Mutational study of a nanobody modelled against Kangiella koreensis BamC

A helical methionine, its flexible nonpolar side chain set close to an arginine and a glutamine, was the most distinctive residue of the site examined here. It belonged to the outer membrane protein assembly factor BamC of Kangiella koreensis, against which a nanobody (VHH) was varied by successive mutations. All structures and binding outcomes described below were predicted by a model, and none was measured.

The target sequence, possibly a single domain of the protein, was: CSWFSAKDGTEDIDDRYMKSQQDLELQVPPNVKQIEVQDRYRVPEGVIITNRNAKGKALSLDPPQLLLVGGDGVREDSEQSHPTVWVRHQDTPFMNYVSRFMMQKNIPVISSTEKQISSDWISDEDEDIFSQYIGSYNLDGQRHKVTLEIIGQNANEVAVQARNTQSQRLVDDKWVTMNTSKTVASQFLNAFLGFYDTERTKEARERILEEGTINVSLGTNSQGQIALIAERDLIAIWEHLPSVLEDLNLSVSDRDQSAGIYYFNVKEPETGFWAWLWGNDETNAKVDMEPGDYQIHLAATTYGVSMTFKDEEGNLLDSNLVTKIYPEFAASFKSRGK

The starting nanobody was: QVQLVESGGGLVQAGGSLRLSCAASGFIFSDYMMAWFRRAPGKEREFVAAISWSGRTTFYTDSVKGRFTISRDHAKNTVSLQMNSLRPEDTAVYYCAADYEGYYFSRPSEYDYWGQGTRVTVSA

Here is the predicted structure of the unmutated complex.
Amino acid sequence: CSWFSAKDGTEDIDDRYMKSQQDLELQVPPNVKQIEVQDRYRVPEGVIITNRNAKGKALSLDPPQLLLVGGDGVREDSEQSHPTVWVRHQDTPFMNYVSRFMMQKNIPVISSTEKQISSDWISDEDEDIFSQYIGSYNLDGQRHKVTLEIIGQNANEVAVQARNTQSQRLVDDKWVTMNTSKTVASQFLNAFLGFYDTERTKEARERILEEGTINVSLGTNSQGQIALIAERDLIAIWEHLPSVLEDLNLSVSDRDQSAGIYYFNVKEPETGFWAWLWGNDETNAKVDMEPGDYQIHLAATTYGVSMTFKDEEGNLLDSNLVTKIYPEFAASFKSRGK
Amino acid sequence: QVQLVESGGGLVQAGGSLRLSCAASGFIFSDYMMAWFRRAPGKEREFVAAISWSGRTTFYTDSVKGRFTISRDHAKNTVSLQMNSLRPEDTAVYYCAADYEGYYFSRPSEYDYWGQGTRVTVSA
Repeated sequence: CSWFSAKDGTEDIDDRYMKSQQDLELQVPPNVKQIEVQDRYRVPEGVIITNRNAKGKALSLDPPQLLLVGGDGVREDSEQSHPTVWVRHQDTPFMNYVSRFMMQKNIPVISSTEKQISSDWISDEDEDIFSQYIGSYNLDGQRHKVTLEIIGQNANEVAVQARNTQSQRLVDDKWVTMNTSKTVASQFLNAFLGFYDTERTKEARERILEEGTINVSLGTNSQGQIALIAERDLIAIWEHLPSVLEDLNLSVSDRDQSAGIYYFNVKEPETGFWAWLWGNDETNAKVDMEPGDYQIHLAATTYGVSMTFKDEEGNLLDSNLVTKIYPEFAASFKSRGK
Repeated sequence: QVQLVESGGGLVQAGGSLRLSCAASGFIFSDYMMAWFRRAPGKEREFVAAISWSGRTTFYTDSVKGRFTISRDHAKNTVSLQMNSLRPEDTAVYYCAADYEGYYFSRPSEYDYWGQGTRVTVSA
């Protein structure tokens, strides 16, 4: 029974979906400022719009409503023979997003160039999340090959075209050629645009987190104990702390996100002429701490986040020690804003 | 304990071929996207190739398209990189990597697990 139940519930697959959703929720604690994306431009029903286009299997619908991307306009190019949109885009090679889309949606790829990616057969036999984005309407007993191509570009915009290049329907266990479809191409293009919008939103949030200067001062936590005080939200400090520890040649040994605790290790120093000669002292801890295991306890405060340092047993570190290590931590946090 | 162990590196003349292999253990192989990265002397680690969980989707950096082929074998828990028409510019330490999420497959910082690397040297 347990063997069958474990196999049916494929813990890794379920764990993967649940982990992703739970990680997102756990990374935005209730007491931190939430960054609202531009929901007024993004009709969340973009997925609903895609689903609405799939509602009428018997209906031949015009191309699905295109998603609007906040800050990056999307406009249809109705003069093209295939579904085409101009997308505001600068700096990063646009095809990186097409590649990520194909990979993330497990879409089979038969060719890829600087300006074009072509799929192999996409069918309703695919059990991944992709079928939800293009709707079951066009995959019910059908399979399609599609291509995304950059057909134009200027300083601020990229023209992306979708083409349905081959289509087949299953008849008596044989795949029979059928006419290609602008509807399939439009649904594929809309699925990509939804992905692109999500990626740009994530990137904008990451830039906000990285570009904000993280000022750290010496102070006290809510219990009056010595602590480092960061003038940023809890999620930002939680996300940056591993990199700060790494900058200081300290090793994260464990963490407990629900308790707000990072555990780290200070290794035995390598010193003397021979360590210098072989370069081994370059990996020594950049803070003056005794070797051993330590803890950092994070807690939200009225003015930011307190970081309280404790030894392996959970005892508060001496105030002279915390004062001594504070400058290196503060410097590493401050560099994260650049 | 998760392990990724690369093999198949070595010295080869330009125009030659090598096949790298990466044996995976300590995690459910079919749940992870796999990739190869490389680090040339004096340079940062760069993306070479990636393959989706199912093996259906592959991507390559431009400089290796048509010459390298990534593949995976679920029965043996291995990912391989067939490298043909090698050039001196392909000289690097090659790393196998695994990622559960698969979002930013060309970013080294996004990968959960890494191998120790295998050296490939291509002589002129």

Residues were numbered sequentially along each chain, without an antibody numbering scheme. Every mutation was made in the binder, mostly in its recognition loops, CDR1, CDR2 and CDR3. Each round began from the best design so far, termed the reference, and was judged against it. The starting nanobody, which the model could not place on the target with confidence, served as the first reference.

Round 1. Asp31Tyr in CDR1 and Ser52Tyr in CDR2 gave a design that ranked as poorly as the reference. Tyrosine offers a broad ring and a hydroxyl group, and it is common in antibody interfaces, but here the binder had no dependable position on the target either before or after the change. Neither mutation was retained.

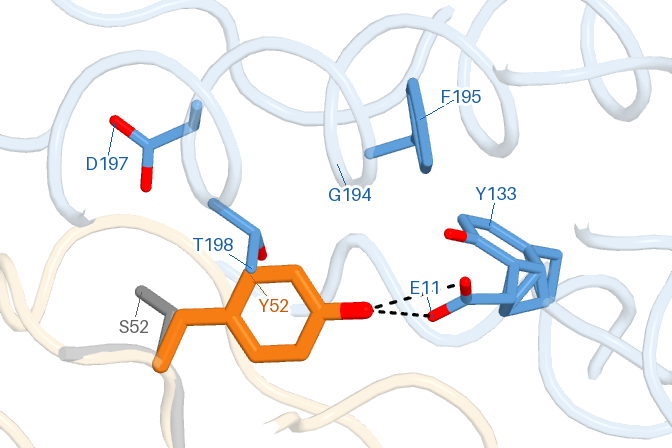
Ser52Tyr near target Glu11, Tyr133 and Phe195, with the old binder laid onto the new pose, the old side chain in gray, the new one in orange and target residues in blue. Dashes in these pictures mark polar contacts in a single prediction; a bond that most other predictions lack is treated as absent in the text.

Round 2. With Ile51His in CDR2 and Tyr100Asp in CDR3, the ranking remained equally poor. Both mutations made the binder more polar, and the second exchanged an aromatic ring for a negative charge. The model again found no convincing arrangement of the two proteins, which left no contacts to interpret. The starting sequence remained the reference.

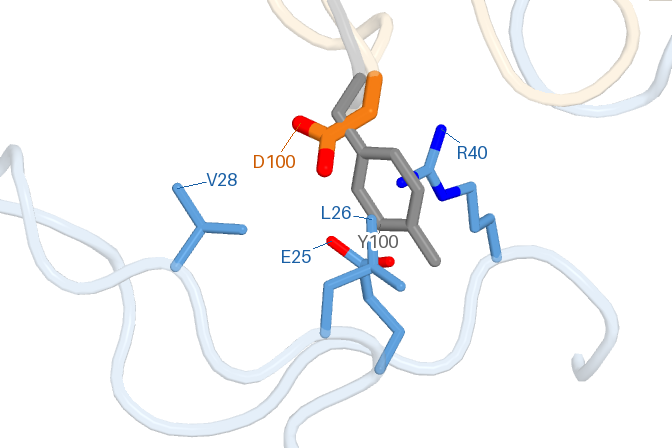
Tyr100Asp with target Glu25, Leu26, Val28 and Arg40, the old binder overlaid on the new pose.

Round 3. Two CDR1 mutations, Ile28Thr and Met33Val, made the design more likely to bind, by the model. The nanobody now took up a defined position, in which its Val33 lightly touched target Met103 and its Thr28 had no consistent partner. A short, branched hydrophobic side chain may have fitted against the target methionine more easily than a long one, although the effects of the two mutations were not separated. Both were carried forward.

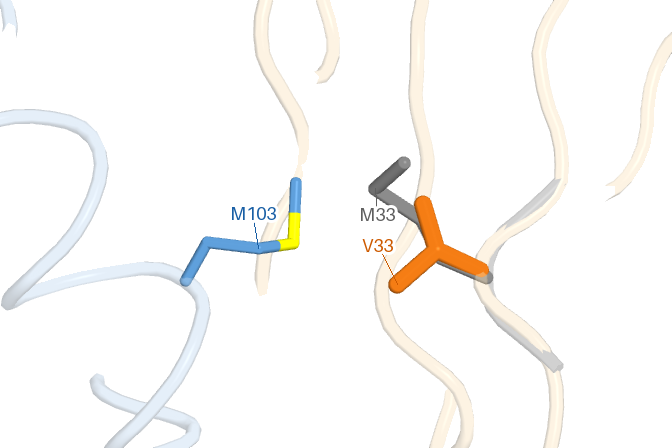
Met33Val beside target Met103, with the old binder superimposed on the new pose.

Round 4. Ser30Asp and Val33Thr in CDR1, together with Thr61Arg in the framework, left computed binding about where it had been. The pose shifted, yet binder Thr33 grazed target Met103 as valine had, consistent with the similar shapes of the two side chains. Binder positions 30 and 61 made no lasting contact in either form, so the new charges apparently had nothing to pair with. The reference was unchanged.

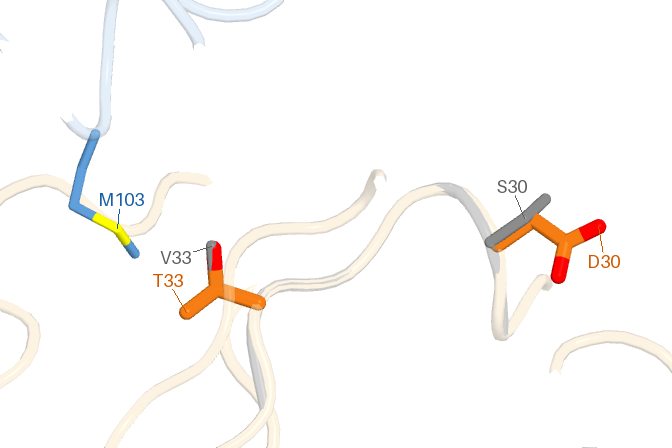
Val33Thr and Ser30Asp with target Met103, the old binder laid onto the new pose.

Round 5. The adjacent CDR2 mutations Ile51Tyr and Ser52His ranked worse. In the reference, binder Ser52 formed a hydrogen bond with target Asn106, and binder Ile51 brushed target Met103. Once both were replaced by rings, the model could no longer place the nanobody reliably. The added bulk may have disturbed a close approach to the target loop that serine allowed, but either mutation could have been responsible. Both were discarded.

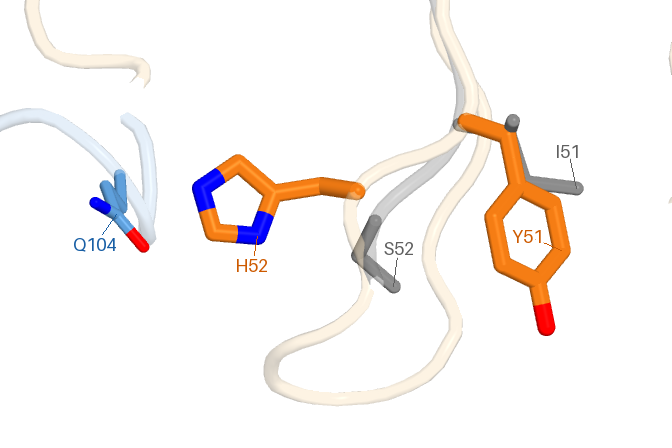
Ser52His and Ile51Tyr with target Gln104, the old binder overlaid on the new pose.

Round 6. Asp31Ser in CDR1 and Arg107Tyr in CDR3 produced little change in rank. Binder position 31 stayed out of steady contact. Binder Tyr107, unlike the arginine before it, lay against target Gly9 and Thr10 and formed hydrogen bonds with target Thr10 and Asn96. As the pose moved, binder Arg45 met target Trp3 and Phe4, and binder Tyr104 hydrogen-bonded to target Glu11, while binder Thr57 lost its packing against target Ile107. These additions, mostly near the N terminus of the target, brought no net predicted benefit, and the mutations were dropped.

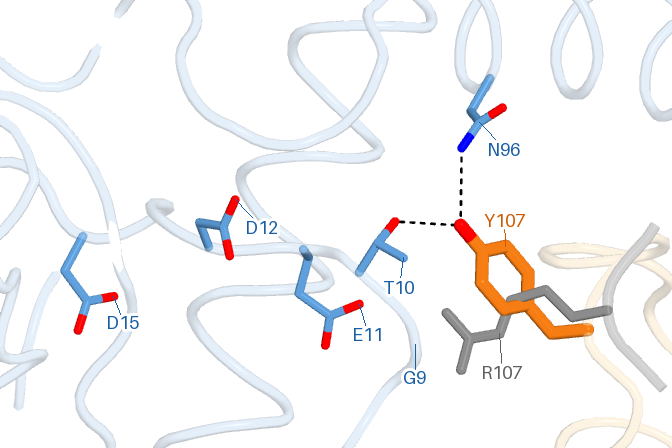
Arg107Tyr among target Gly9, Thr10, Glu11 and Asn96.

Round 7. Computed binding went down with the single CDR3 mutation Glu110Arg. Binder Glu110 had made no persistent contact with the target, yet reversing its charge left the nanobody without a reliable pose. The contacts did not explain this result, and the design from round 3 remained the reference.

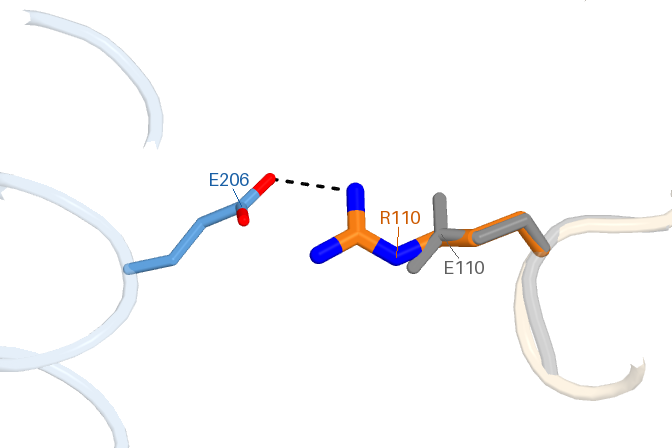
Glu110Arg and target Glu206, with the old binder superimposed on the new pose.

Round 8. Glu101Tyr combined with Glu110Arg, both in CDR3, ranked better. Binder Glu101 had lightly touched target Gln104, whereas Tyr101 grazed target Phe4 in a shifted pose, and binder Arg110 had no steady partner. The clearer gains were elsewhere in the loop: binder Tyr103 settled against target Met103 and Phe195, and binder Tyr104 formed a hydrogen bond with target Glu199. Comparison with round 7 identified Glu101Tyr as the favorable change in this background, perhaps because it altered how CDR3 presented the neighboring tyrosines to the target helices. Both mutations entered the reference.

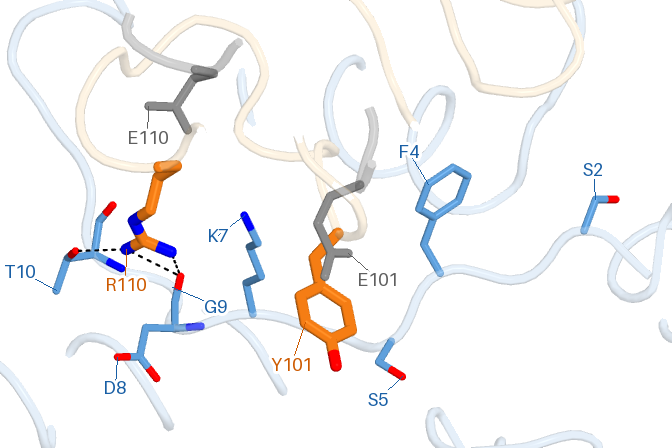
Glu101Tyr and Glu110Arg with target residues including Ser2, Phe4, Lys7 and Asp8.

Round 9. Asp31Ser in CDR1, with Tyr100Ser and Ser106Asp in CDR3, made the design less likely to bind, by the model. Binder Asp106 formed a salt bridge with target Arg100, where serine had made no regular contact. Binder position 100 lost its marginal contact with target Phe4, and position 31 stayed unengaged. In the altered pose, binder Arg56 and Phe105 gained packing against target Asp126 and Arg100, respectively. However, Arg56 no longer rested on target Asn106, and binder Tyr103 lost its packing against target Arg100 and Met103. These losses may have outweighed the new charge pair, and the reference was kept.

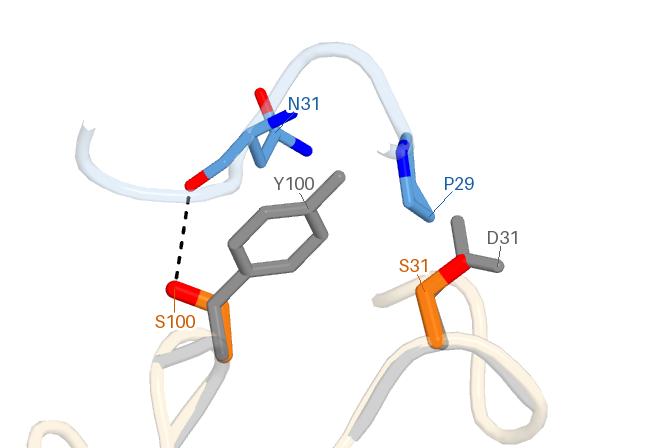
Tyr100Ser and Asp31Ser with target Pro29 and Asn31, the old binder laid onto the new pose.

Round 10. A design carrying Val33Trp in CDR1 and Tyr100Leu, Tyr101Ile and Tyr103Trp in CDR3 ranked far worse. No credible pose remained. The first three positions had touched the target only lightly, but binder Tyr103 had nestled among target Arg100, Met103, Gln104, Phe195 and Glu199, with a hydrogen bond to Glu199. Tryptophan is larger and lacks the hydroxyl group, so it plausibly suited that space poorly, and the tryptophan at binder position 33 may have crowded target Met103. The loss could not be assigned to any one mutation, and all four were rejected.

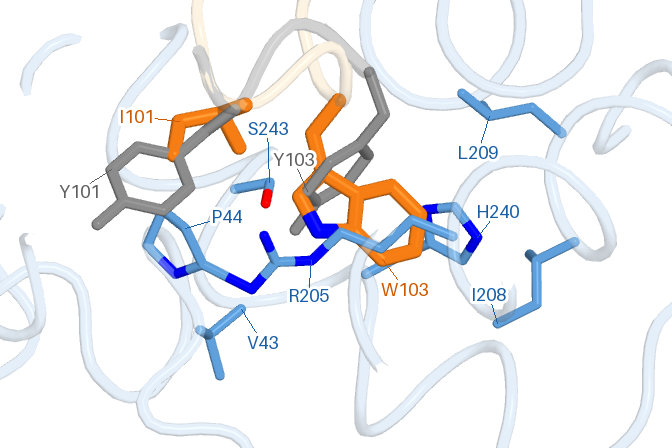
Tyr103Trp and Tyr101Ile with target residues including Val43, Arg205, Ile208 and Leu209, the old binder overlaid on the new pose.

Round 11. Asp31Ser, Tyr100Ser, Ser106Asp and Arg107Thr together sent computed binding up by a large margin. As in round 9, binder Ser31 and Ser100 made no stable contact, and binder Asp106 paired with target Arg100. Binder Thr107 just reached that same arginine, whereas Arg107 had been unengaged. The pose shifted so that binder Val33 pressed against target Met103, while binder Tyr101 lay on target Gln104 and hydrogen-bonded to target Glu199. Binder Tyr103 gave up its packing against target Met103 and its hydrogen bond to Glu199, and binder Tyr104 lost a hydrogen bond to target Arg100. Only Arg107Thr distinguished this design from that of round 9, so it was decisive in this combination. An arginine next to binder Asp106 may have competed for the carboxylate or repelled target Arg100, problems that a small neutral residue would avoid. All four mutations were adopted.

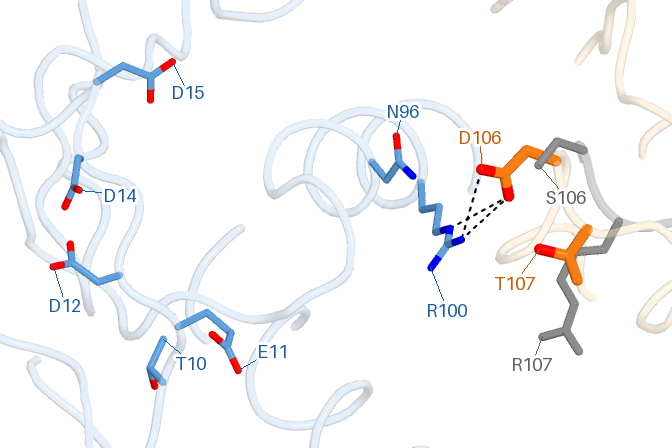
Arg107Thr and Ser106Asp with target residues including Thr10, Asp15, Asn96 and Arg100.

Round 12. The ranking held roughly steady after Ser30Arg, Ser31Asp and Val33Ile in CDR1. Binder positions 30 and 31 again had no regular partners. Binder Ile33, although larger than valine, touched target Met103 more lightly in the shifted pose. Binder Tyr101 exchanged its packing against target Gln104 for a backbone hydrogen bond to that residue, and binder Arg56 slipped off target Asn106. The mutations appeared to be tolerated but offered no advantage, and they were not kept.

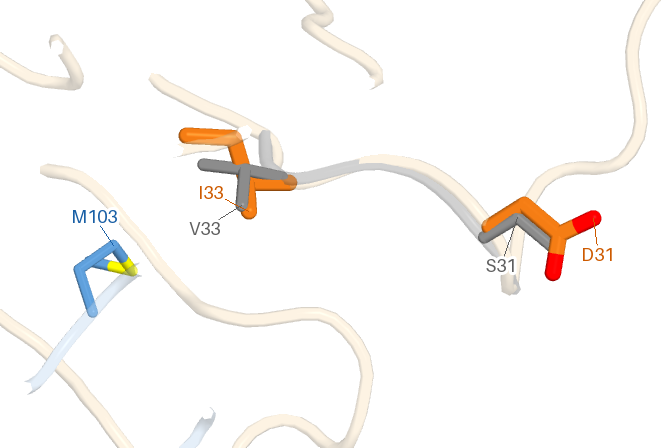
Val33Ile and Ser31Asp with target Met103, the old binder superimposed on the new pose.

Round 13. Tyr101Trp, made alone in CDR3, lowered computed binding. Binder Tyr101 had lain against target Gln104 and Glu199 and hydrogen-bonded to the glutamate, whereas tryptophan held no steady contact. Binder Tyr103 and Tyr104 both took up hydrogen bonds to target Glu199, and Tyr103 returned to target Met103. At the same time, Tyr104 lost its hold on target Glu203, and a salt bridge between binder Arg110 and target Glu206 disappeared. The size and hydroxyl group of tyrosine thus seemed to help align the loop along these acidic residues, and the reference retained it.

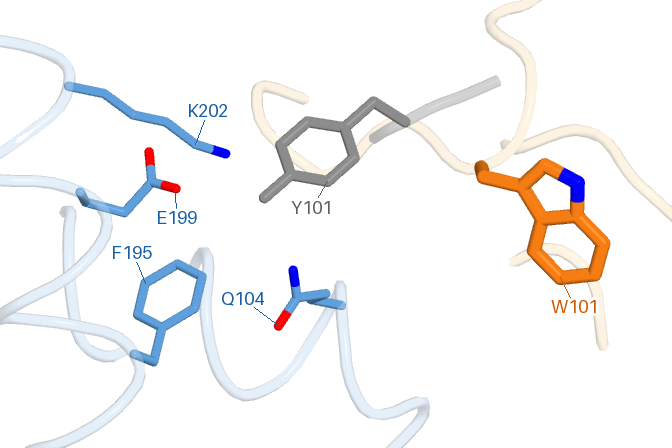
Tyr101Trp with target Gln104, Phe195, Glu199 and Lys202.

Round 14. With Tyr101Thr, Asp106Leu and Thr107Tyr in CDR3, the design was far less likely to bind, by the model. Binder Thr101 made a backbone hydrogen bond to target Gln104, as did binder Gly102, but the tyrosine's contacts with target Glu199 were gone. Binder Leu106 and Tyr107 engaged target Asn96, through packing and a hydrogen bond respectively, in place of the salt bridge and light contact with target Arg100. As the pose changed, packing was also lost between binder Val33 and target Met103, and between binder Tyr103 and target Arg100 and Phe195. The new contacts appeared to be poor substitutes, although the share of each mutation was unresolved. None was carried forward.

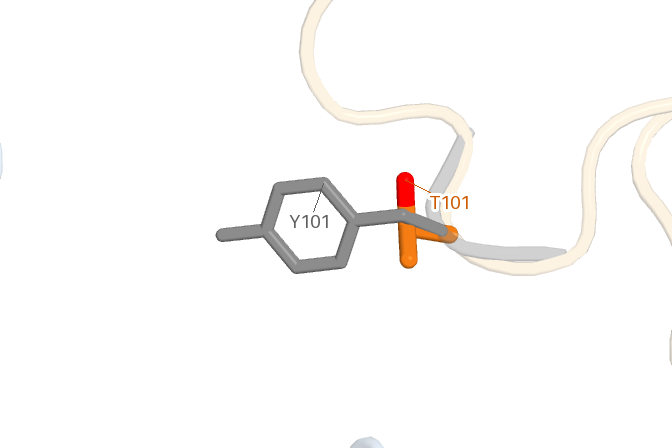
Tyr101Thr with the old binder laid onto the new pose and no target residue near enough to be drawn.

The best design overall came from round 11 and carried Ile28Thr, Asp31Ser, Met33Val, Tyr100Ser, Glu101Tyr, Ser106Asp, Arg107Thr and Glu110Arg. It ranked far better than the starting nanobody, and its interface was predicted with moderate confidence.

Its sequence was: QVQLVESGGGLVQAGGSLRLSCAASGFTFSSYVMAWFRRAPGKEREFVAAISWSGRTTFYTDSVKGRFTISRDHAKNTVSLQMNSLRPEDTAVYYCAADSYGYYFDTPSRYDYWGQGTRVTVSA

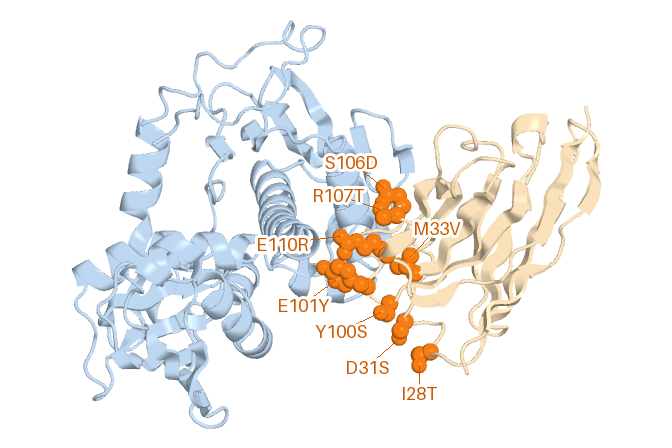
The whole final complex, with the target in pale blue, the binder in pale orange and the side chains that differ from the start as orange spheres.

Taken together, the predictions favored a binder that surrounded target Met103 with nonpolar surface, supplied here by binder Val33, Thr57, Phe59 and Phe105. A compact, branched side chain suited position 33, where threonine and isoleucine were also tolerated alongside other mutations. In CDR2, the small hydroxyl residues Ser52 and Ser54 hydrogen-bonded to target Asn106, while binder Trp53 covered target Gln104 and Asn106, and binder Arg56 paired with target Asp126. Most of these binder positions were never varied, so their roles rested on the modelled structure alone.

In CDR3, the predictions favored tyrosines at positions 101, 103 and 104, which provided rings for packing and hydroxyl groups for target Glu199 and Glu203, with the most direct evidence at position 101. They also favored aspartate at binder position 106, opposite target Arg100, when it was accompanied by a small neutral threonine at 107. Binder Arg110 complemented target Glu206 in the best design, although it had been unfavorable when introduced alone. The model disfavored tryptophan at binder position 101, arginine beside Asp106, and combinations that enlarged positions 51 and 52, placed tryptophan at 33 and 103, or removed Tyr101 together with Asp106. Charges at binder positions 30, 31 and 61 brought no evident predicted gain.